The target was a DUF3558 domain-containing protein from Streptomyces, or possibly one domain of it. Its site combined a stretch of β-strands with the neighboring loops.

Target sequence: MISDPELDGAGETRPAQPAARTEESPPRGREAAGAGARRPWLWALVGAALASAVWAGGLYALGDRLAAPQLSYRATENLCQDFEARALSRIAGDLHRYRPANRQSDHPAVRRAFCTLQNGESVSTLTVRAQVDLHRKTDPGPEFDVPSAWSPAEAGAGRTEEVRGLGERALLLVGPRDTSVELKVLHGGAVFTVQADGIGGEPNTPADTAALRAAMIEDGRALLAALKK

Starting binder: SLYEWKKERLIMKFYITLKTIWQTADDLGGIDEETKENFRGAIEDFKEDLKKEGIEMSEEEIEELFRRFMEEMAAR

The two are predicted to dock like this:
């Protein structure tokens, strides 16, 4: 049977010397270029090596900063204490009427804190939910614009506005009935979400949305300040 | 009527409260025992609000409101 053909190369290895047509029968005059042209490929290699090192170093440095988001905000054990909601309380009254619902979770990739407040009025109510996500591993920025399943904009043909001067980016989302408003704020690895669902006094009171929006922004700003390192 | 207006508003308040409990549970990855306690608390708070406003609603009606909520959430 076949003595395995892979040994064939062994029997003919010596002859490869002459077949190593490494003679330079070809290049004539190609190296006779000017001074710079005499060794242009050396300068190209040096340039490529230097450019590659600069690119690799730049990408490496940028990669490190992009791998872990920056967190300028502290974790909280009781978000309901840090979220005073003073402006919203002026509109709605005592937002601690029912027991404030404080929840939290701590995962290596993200710490989450939740607070739900509801005013003390039985038939004229505002329910406010605050959420703070501190991302430790994955930058939340690329997905910041994507409405959650619970966003007023996701639930219907709502409106979205940019809010300036609050974190790095801030969005105000208003539901189609103008009784649901969400403020979402991005700052590095931190995402703040304040949602307000209101049952106003009068039917057809769209003007209450303007006051609610202003209060959301004021209380959102205060929340960021309260948690700032 | 004022009675029906109050009843409708209390039902809407109840629904909003249930939604926030569900949303938080969804964000935490499921319904744990604390979530169940929060649902029970919301039902008790609703009953208290009904009593304070003089609105009559049977236990069966309240259970139906909660069941409809749970079905709506499961369909999302």

All structures and binding effects described here were computed, not measured. The binder had 76 residues in three helices. Helix 1 lay across the site, from the target's Val123 and Ile199 to its Phe114 and Trp150. Helix 2 met target Tyr98, Arg99 and Arg103, while the end of helix 3 also reached Trp150. Each trial edited the best design so far, called the template.

Trial 1 combined K6P and K13R, which, per the model, probably lowered affinity sharply. No reliable pose emerged. In helix 1, Lys6 had rested on target Val123, while Lys13 had lain against target Tyr98 and Thr125 and hydrogen-bonded to the backbone of Glu121. Proline disrupts helices and arginine is bulkier than lysine, so either could have been responsible.

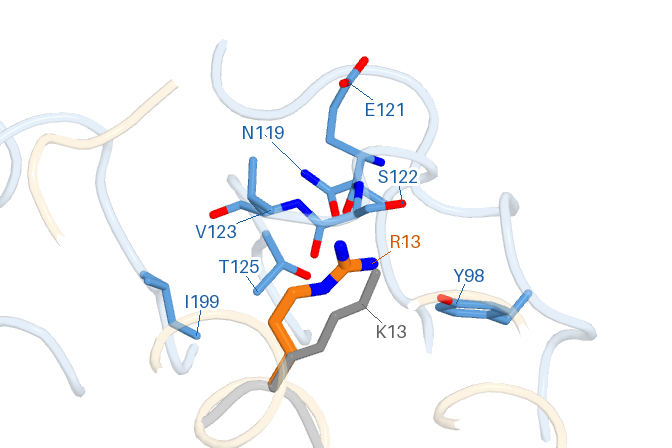
K13R on the template's pose near target Tyr98, Glu121 and Thr125, with the old side chain gray, the new one orange and target residues blue. Here and below, any dashes link polar atoms that lie close in one sampled model; the description keeps to bonds found in a majority of the models.

Carrying M73V, the binder of trial 2 formed a far weaker predicted interaction than the template. Valine still touched target Trp150 from helix 3, but the pose shifted. Binder Asp26 lost its hydrogen bond to Trp150, and binder Asp45 left target Tyr98. The longer, flexible methionine may have been needed to seat the binder.

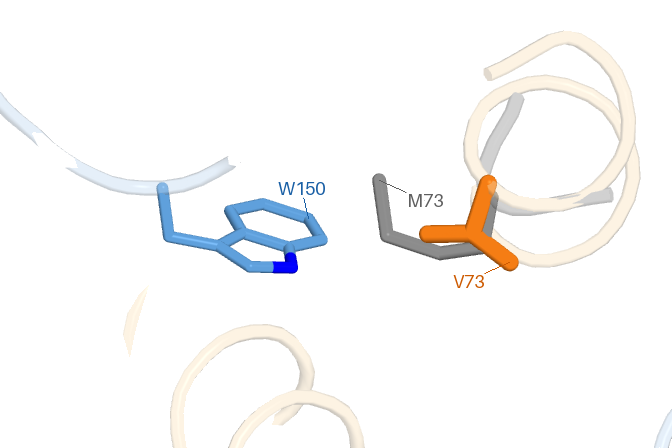
M73V beside target Trp150, with the old binder laid onto the new pose.

When R9Y, K13L and Q23L were applied in trial 3, predicted binding weakened greatly, and the binder could not be placed with confidence. All three original side chains had made hydrogen bonds: Arg9 to the target backbone at Val123, Ile199 and Gly200, Lys13 to that of Glu121, and Gln23 to target Gln195. The leucines could not reproduce such bonds, though the loss could not be assigned to one edit.

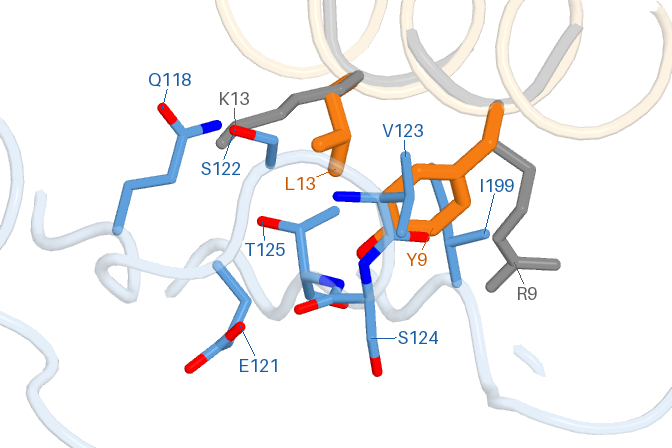
R9Y and K13L on the template's pose near target Glu121, Val123 and Ile199.

The L28Q variant of trial 4 was expected to bind much more weakly, and it had no dependable pose. Leu28, late in helix 1, had nestled against target Phe114 and Arg103. Glutamine is similar in size but polar, which suggested that this patch needed a hydrophobic partner.

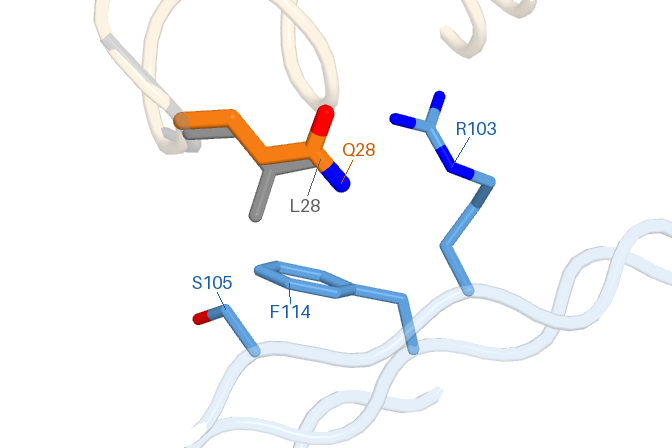
L28Q on the template's pose near target Arg103, Ser105 and Phe114.

Trial 5 introduced M12S, K13G and G41A, and modelled affinity fell steeply, leaving the pose uncertain. Met12 had covered target Ile199, whereas Gly41 in helix 2 had only grazed target Arg99. The edits shortened one side chain, removed that of Lys13 and added a methyl group near the interface, and their effects could not be separated.

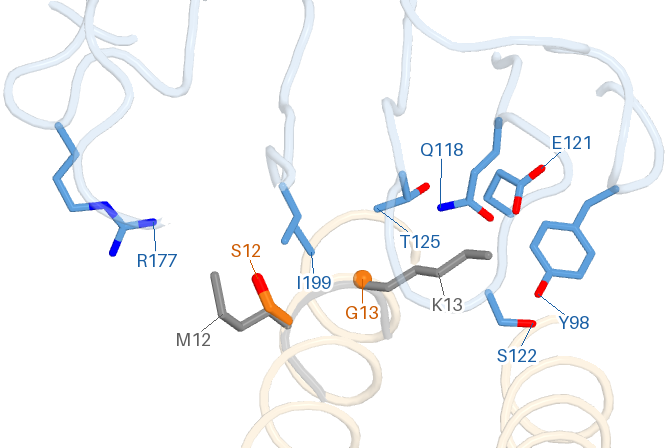
K13G and M12S on the template's pose near target Glu121, Thr125 and Ile199.

With Q23I, in trial 6, the computed interaction was weaker than the template's. Isoleucine kept the contact with target Trp150 but gave up those with Arg129 and Gln195. Binder Thr20 gained packing on target Thr116, while binder Lys19 lost its salt bridge to target Asp197. A polar side chain seemed better suited to this partly polar surface.

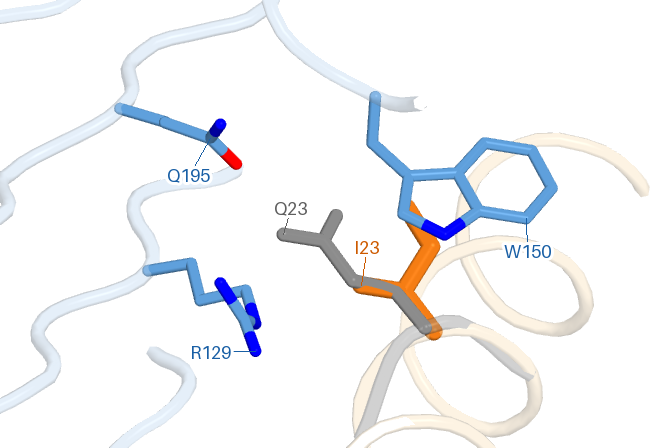
Q23I among target Arg129, Trp150 and Gln195.

When K19R was applied in trial 7, predicted binding strengthened, and the variant became the template. Like lysine, arginine lay against target Trp150 and formed a salt bridge with Asp197. Elsewhere, binder Thr20 gained contact with target Arg129, and binder Leu10 lost contact with target Val123. Arginine's flat, charged end may have fitted better between a ring and a carboxylate, although the contacts alone did not settle this.

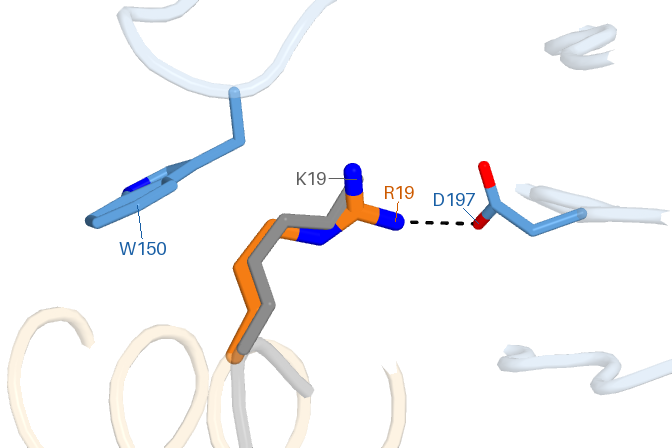
K19R beside target Trp150 and Asp197.

Trial 8 made K13S alone, and the variant was predicted to bind far more weakly, without a credible pose. Serine was presumably too short to lie along target Thr125 and reach the Glu121 backbone as lysine had.

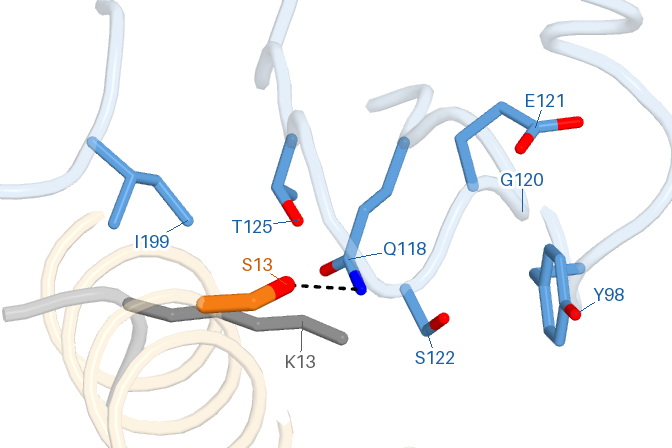
K13S near target Tyr98, Glu121 and Thr125.

According to the model, D45F probably lowered affinity in trial 9. Phenylalanine kept helix 2 against target Tyr98 but could not form aspartate's salt bridge with Arg99. Binder Lys52 also came near the like-charged target Arg97. A new hydrogen bond from binder Arg9 to the target's Ile199 backbone apparently did not compensate.

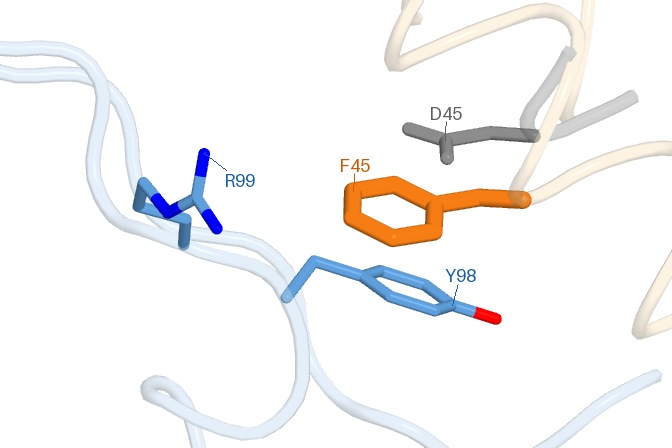
D45F beside target Tyr98 and Arg99.

Carrying R9Q, T17L and D27A, the binder of trial 10 formed a stronger predicted interaction and replaced the template. Gln9 only brushed target Val123 and Ile199, where arginine had packed. Leu17 lacked threonine's hydrogen bond to target Gln118, and Ala27 stayed on target Phe114 without aspartate's salt bridge to Arg129. These losses did not explain the gain. Leucine and alanine favor helices more than the residues they replaced, which may have helped, but no edit was tested alone.

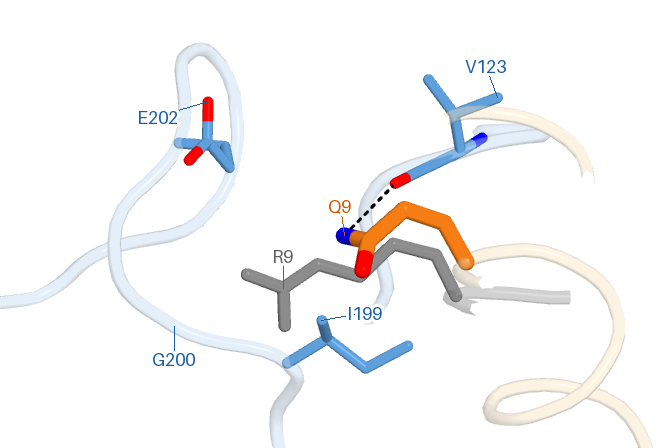
R9Q near target Val123, Ile199 and Gly200.

When K13Y and K52L were applied in trial 11, modelled binding weakened severely and no trustworthy pose remained. Lys13 had touched target Gln118 and Thr125 while bonding to the Glu121 backbone, whereas Lys52 had merely skirted target Gly120 and Ser122. The rigid ring at position 13 was therefore the likelier cause, though this was not isolated.

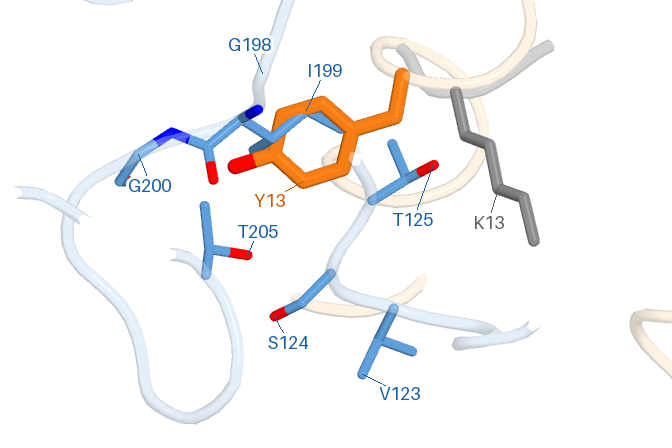
K13Y on the template's pose near target Val123, Thr125 and Ile199.

The K13Q variant of trial 12 was also expected to bind far more weakly, and its placement was uncertain. Glutamine can donate hydrogen bonds, but it is neutral and shorter than lysine. Every variant that replaced Lys13, including one with arginine, had lost its pose, suggesting that lysine's reach, slender shape and charge mattered together.

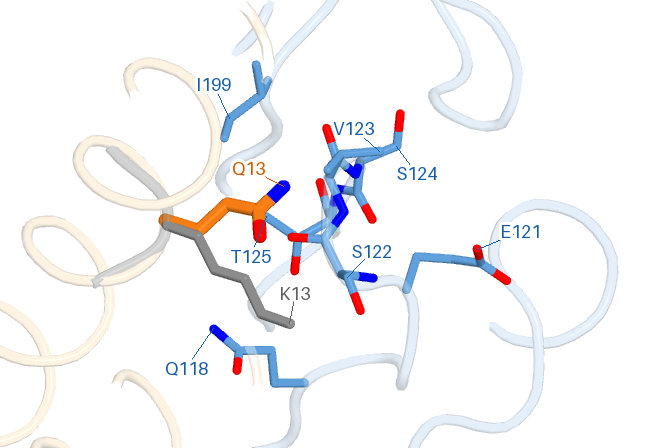
K13Q on the template's pose near target Gln118, Glu121 and Thr125.

Trial 13 paired M12Q with T20V, which probably boosted affinity in the model, and both edits entered the template. Gln12 retained little of methionine's contact with target Ile199. Val20, however, packed against target Pro100, Thr116 and Arg129, where threonine had made only light contact. Binder Leu17 settled onto target Tyr98 and Arg99, and binder Ile21 onto Arg99, although Lys13 left target Gln118. Exchanging a hydroxyl for a methyl plausibly tightened the middle of the interface, but the credit belonged to the pair.

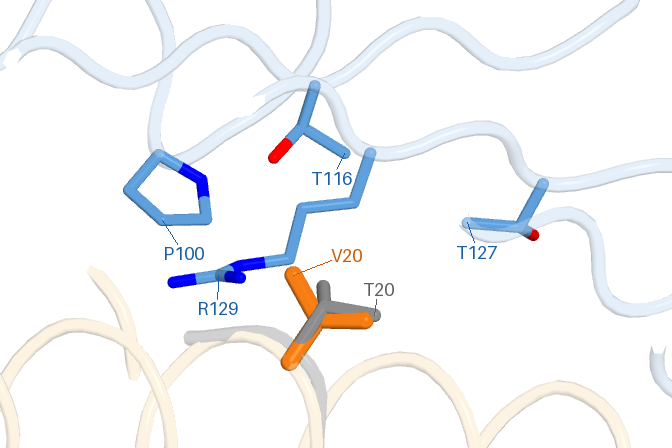
T20V among target Pro100, Thr116, Thr127 and Arg129.

With I16K, R19M and E34M, the predicted interaction in trial 14 was far weaker than the template's, and no convincing pose was found. Ile16 had packed on target Thr127 and Asp197. Arg19 had bonded to target Gln195 and Asp197, and Glu34 had paired with target Arg103. Putting a charge at a packed position and removing salt bridges could each have contributed.

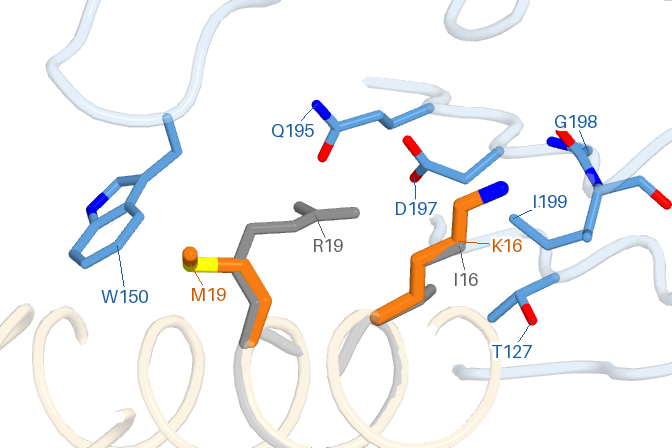
I16K and R19M on the template's pose near target Thr127, Trp150, Gln195 and Asp197.

When E56K was applied in trial 15, predicted binding stayed about the same, and the template was retained. Neither side chain at this loop position touched the target steadily, which probably explained the tolerance of a charge reversal. Binder Ile21 lost contact with target Arg99 at little apparent cost.

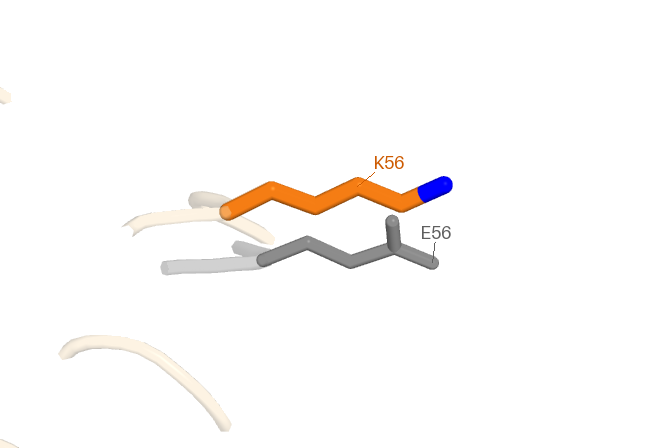
E56K, with no target residue close enough to be drawn.

Trial 16 combined D32E, D45M and R76W, and the variant was computed to bind much more weakly, with no well-defined pose. Asp32 had formed a salt bridge with target Arg103, and Asp45 had bonded to target Tyr98 and Arg99. The terminal Arg76 had lain on target Trp150 and hydrogen-bonded to the Ala149 backbone. The result was consistent with the earlier cost of replacing Asp45, but it did not single out that edit.

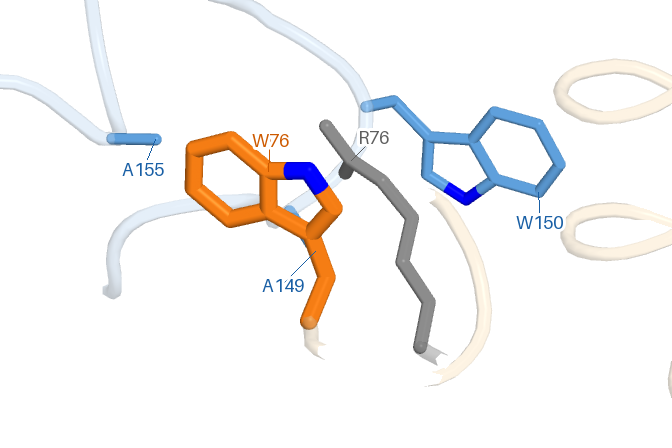
R76W near target Ala149, Trp150 and Ala155.

The best design was thus that of trial 13, carrying R9Q, M12Q, T17L, K19R, T20V and D27A. It had a confidently modelled interface and was predicted to bind far better than the starting binder.

Final binder: SLYEWKKEQLIQKFYILLRVIWQTADALGGIDEETKENFRGAIEDFKEDLKKEGIEMSEEEIEELFRRFMEEMAAR

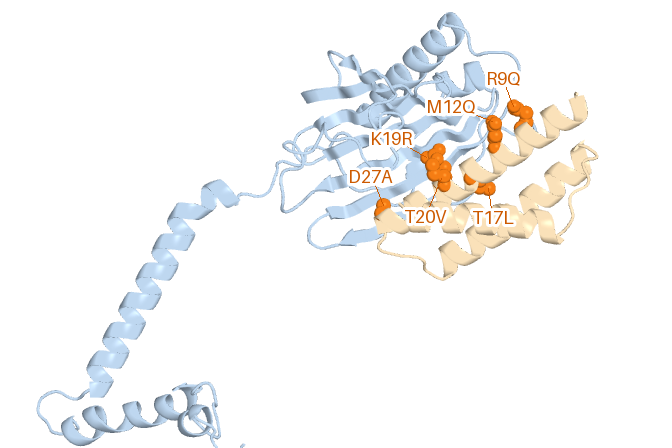
The final complex, with the target pale blue, the binder pale orange and the side chains that differ from the start as orange spheres.

For this target, the predictions favored an interface carried mainly by helix 1. They called for lysine at binder position 13 to reach the target's Glu121 backbone, arginine at 19 between target Trp150 and Asp197, polar glutamine at 23, and hydrophobic leucine at 28 against target Phe114. Nonpolar Ile16, Leu17 and Val20 filled the middle of the best binder's interface, although none was tested alone.

Beyond helix 1, the predictions favored aspartate at 45 opposite target Arg99 and methionine at 73 against target Trp150. Binder Asp32 and Glu34 complemented target Arg103, but were changed only in combinations. The edits to avoid were replacing Lys13, making position 28 polar, shortening Met73, and putting hydrophobic residues in place of Gln23 or Asp45.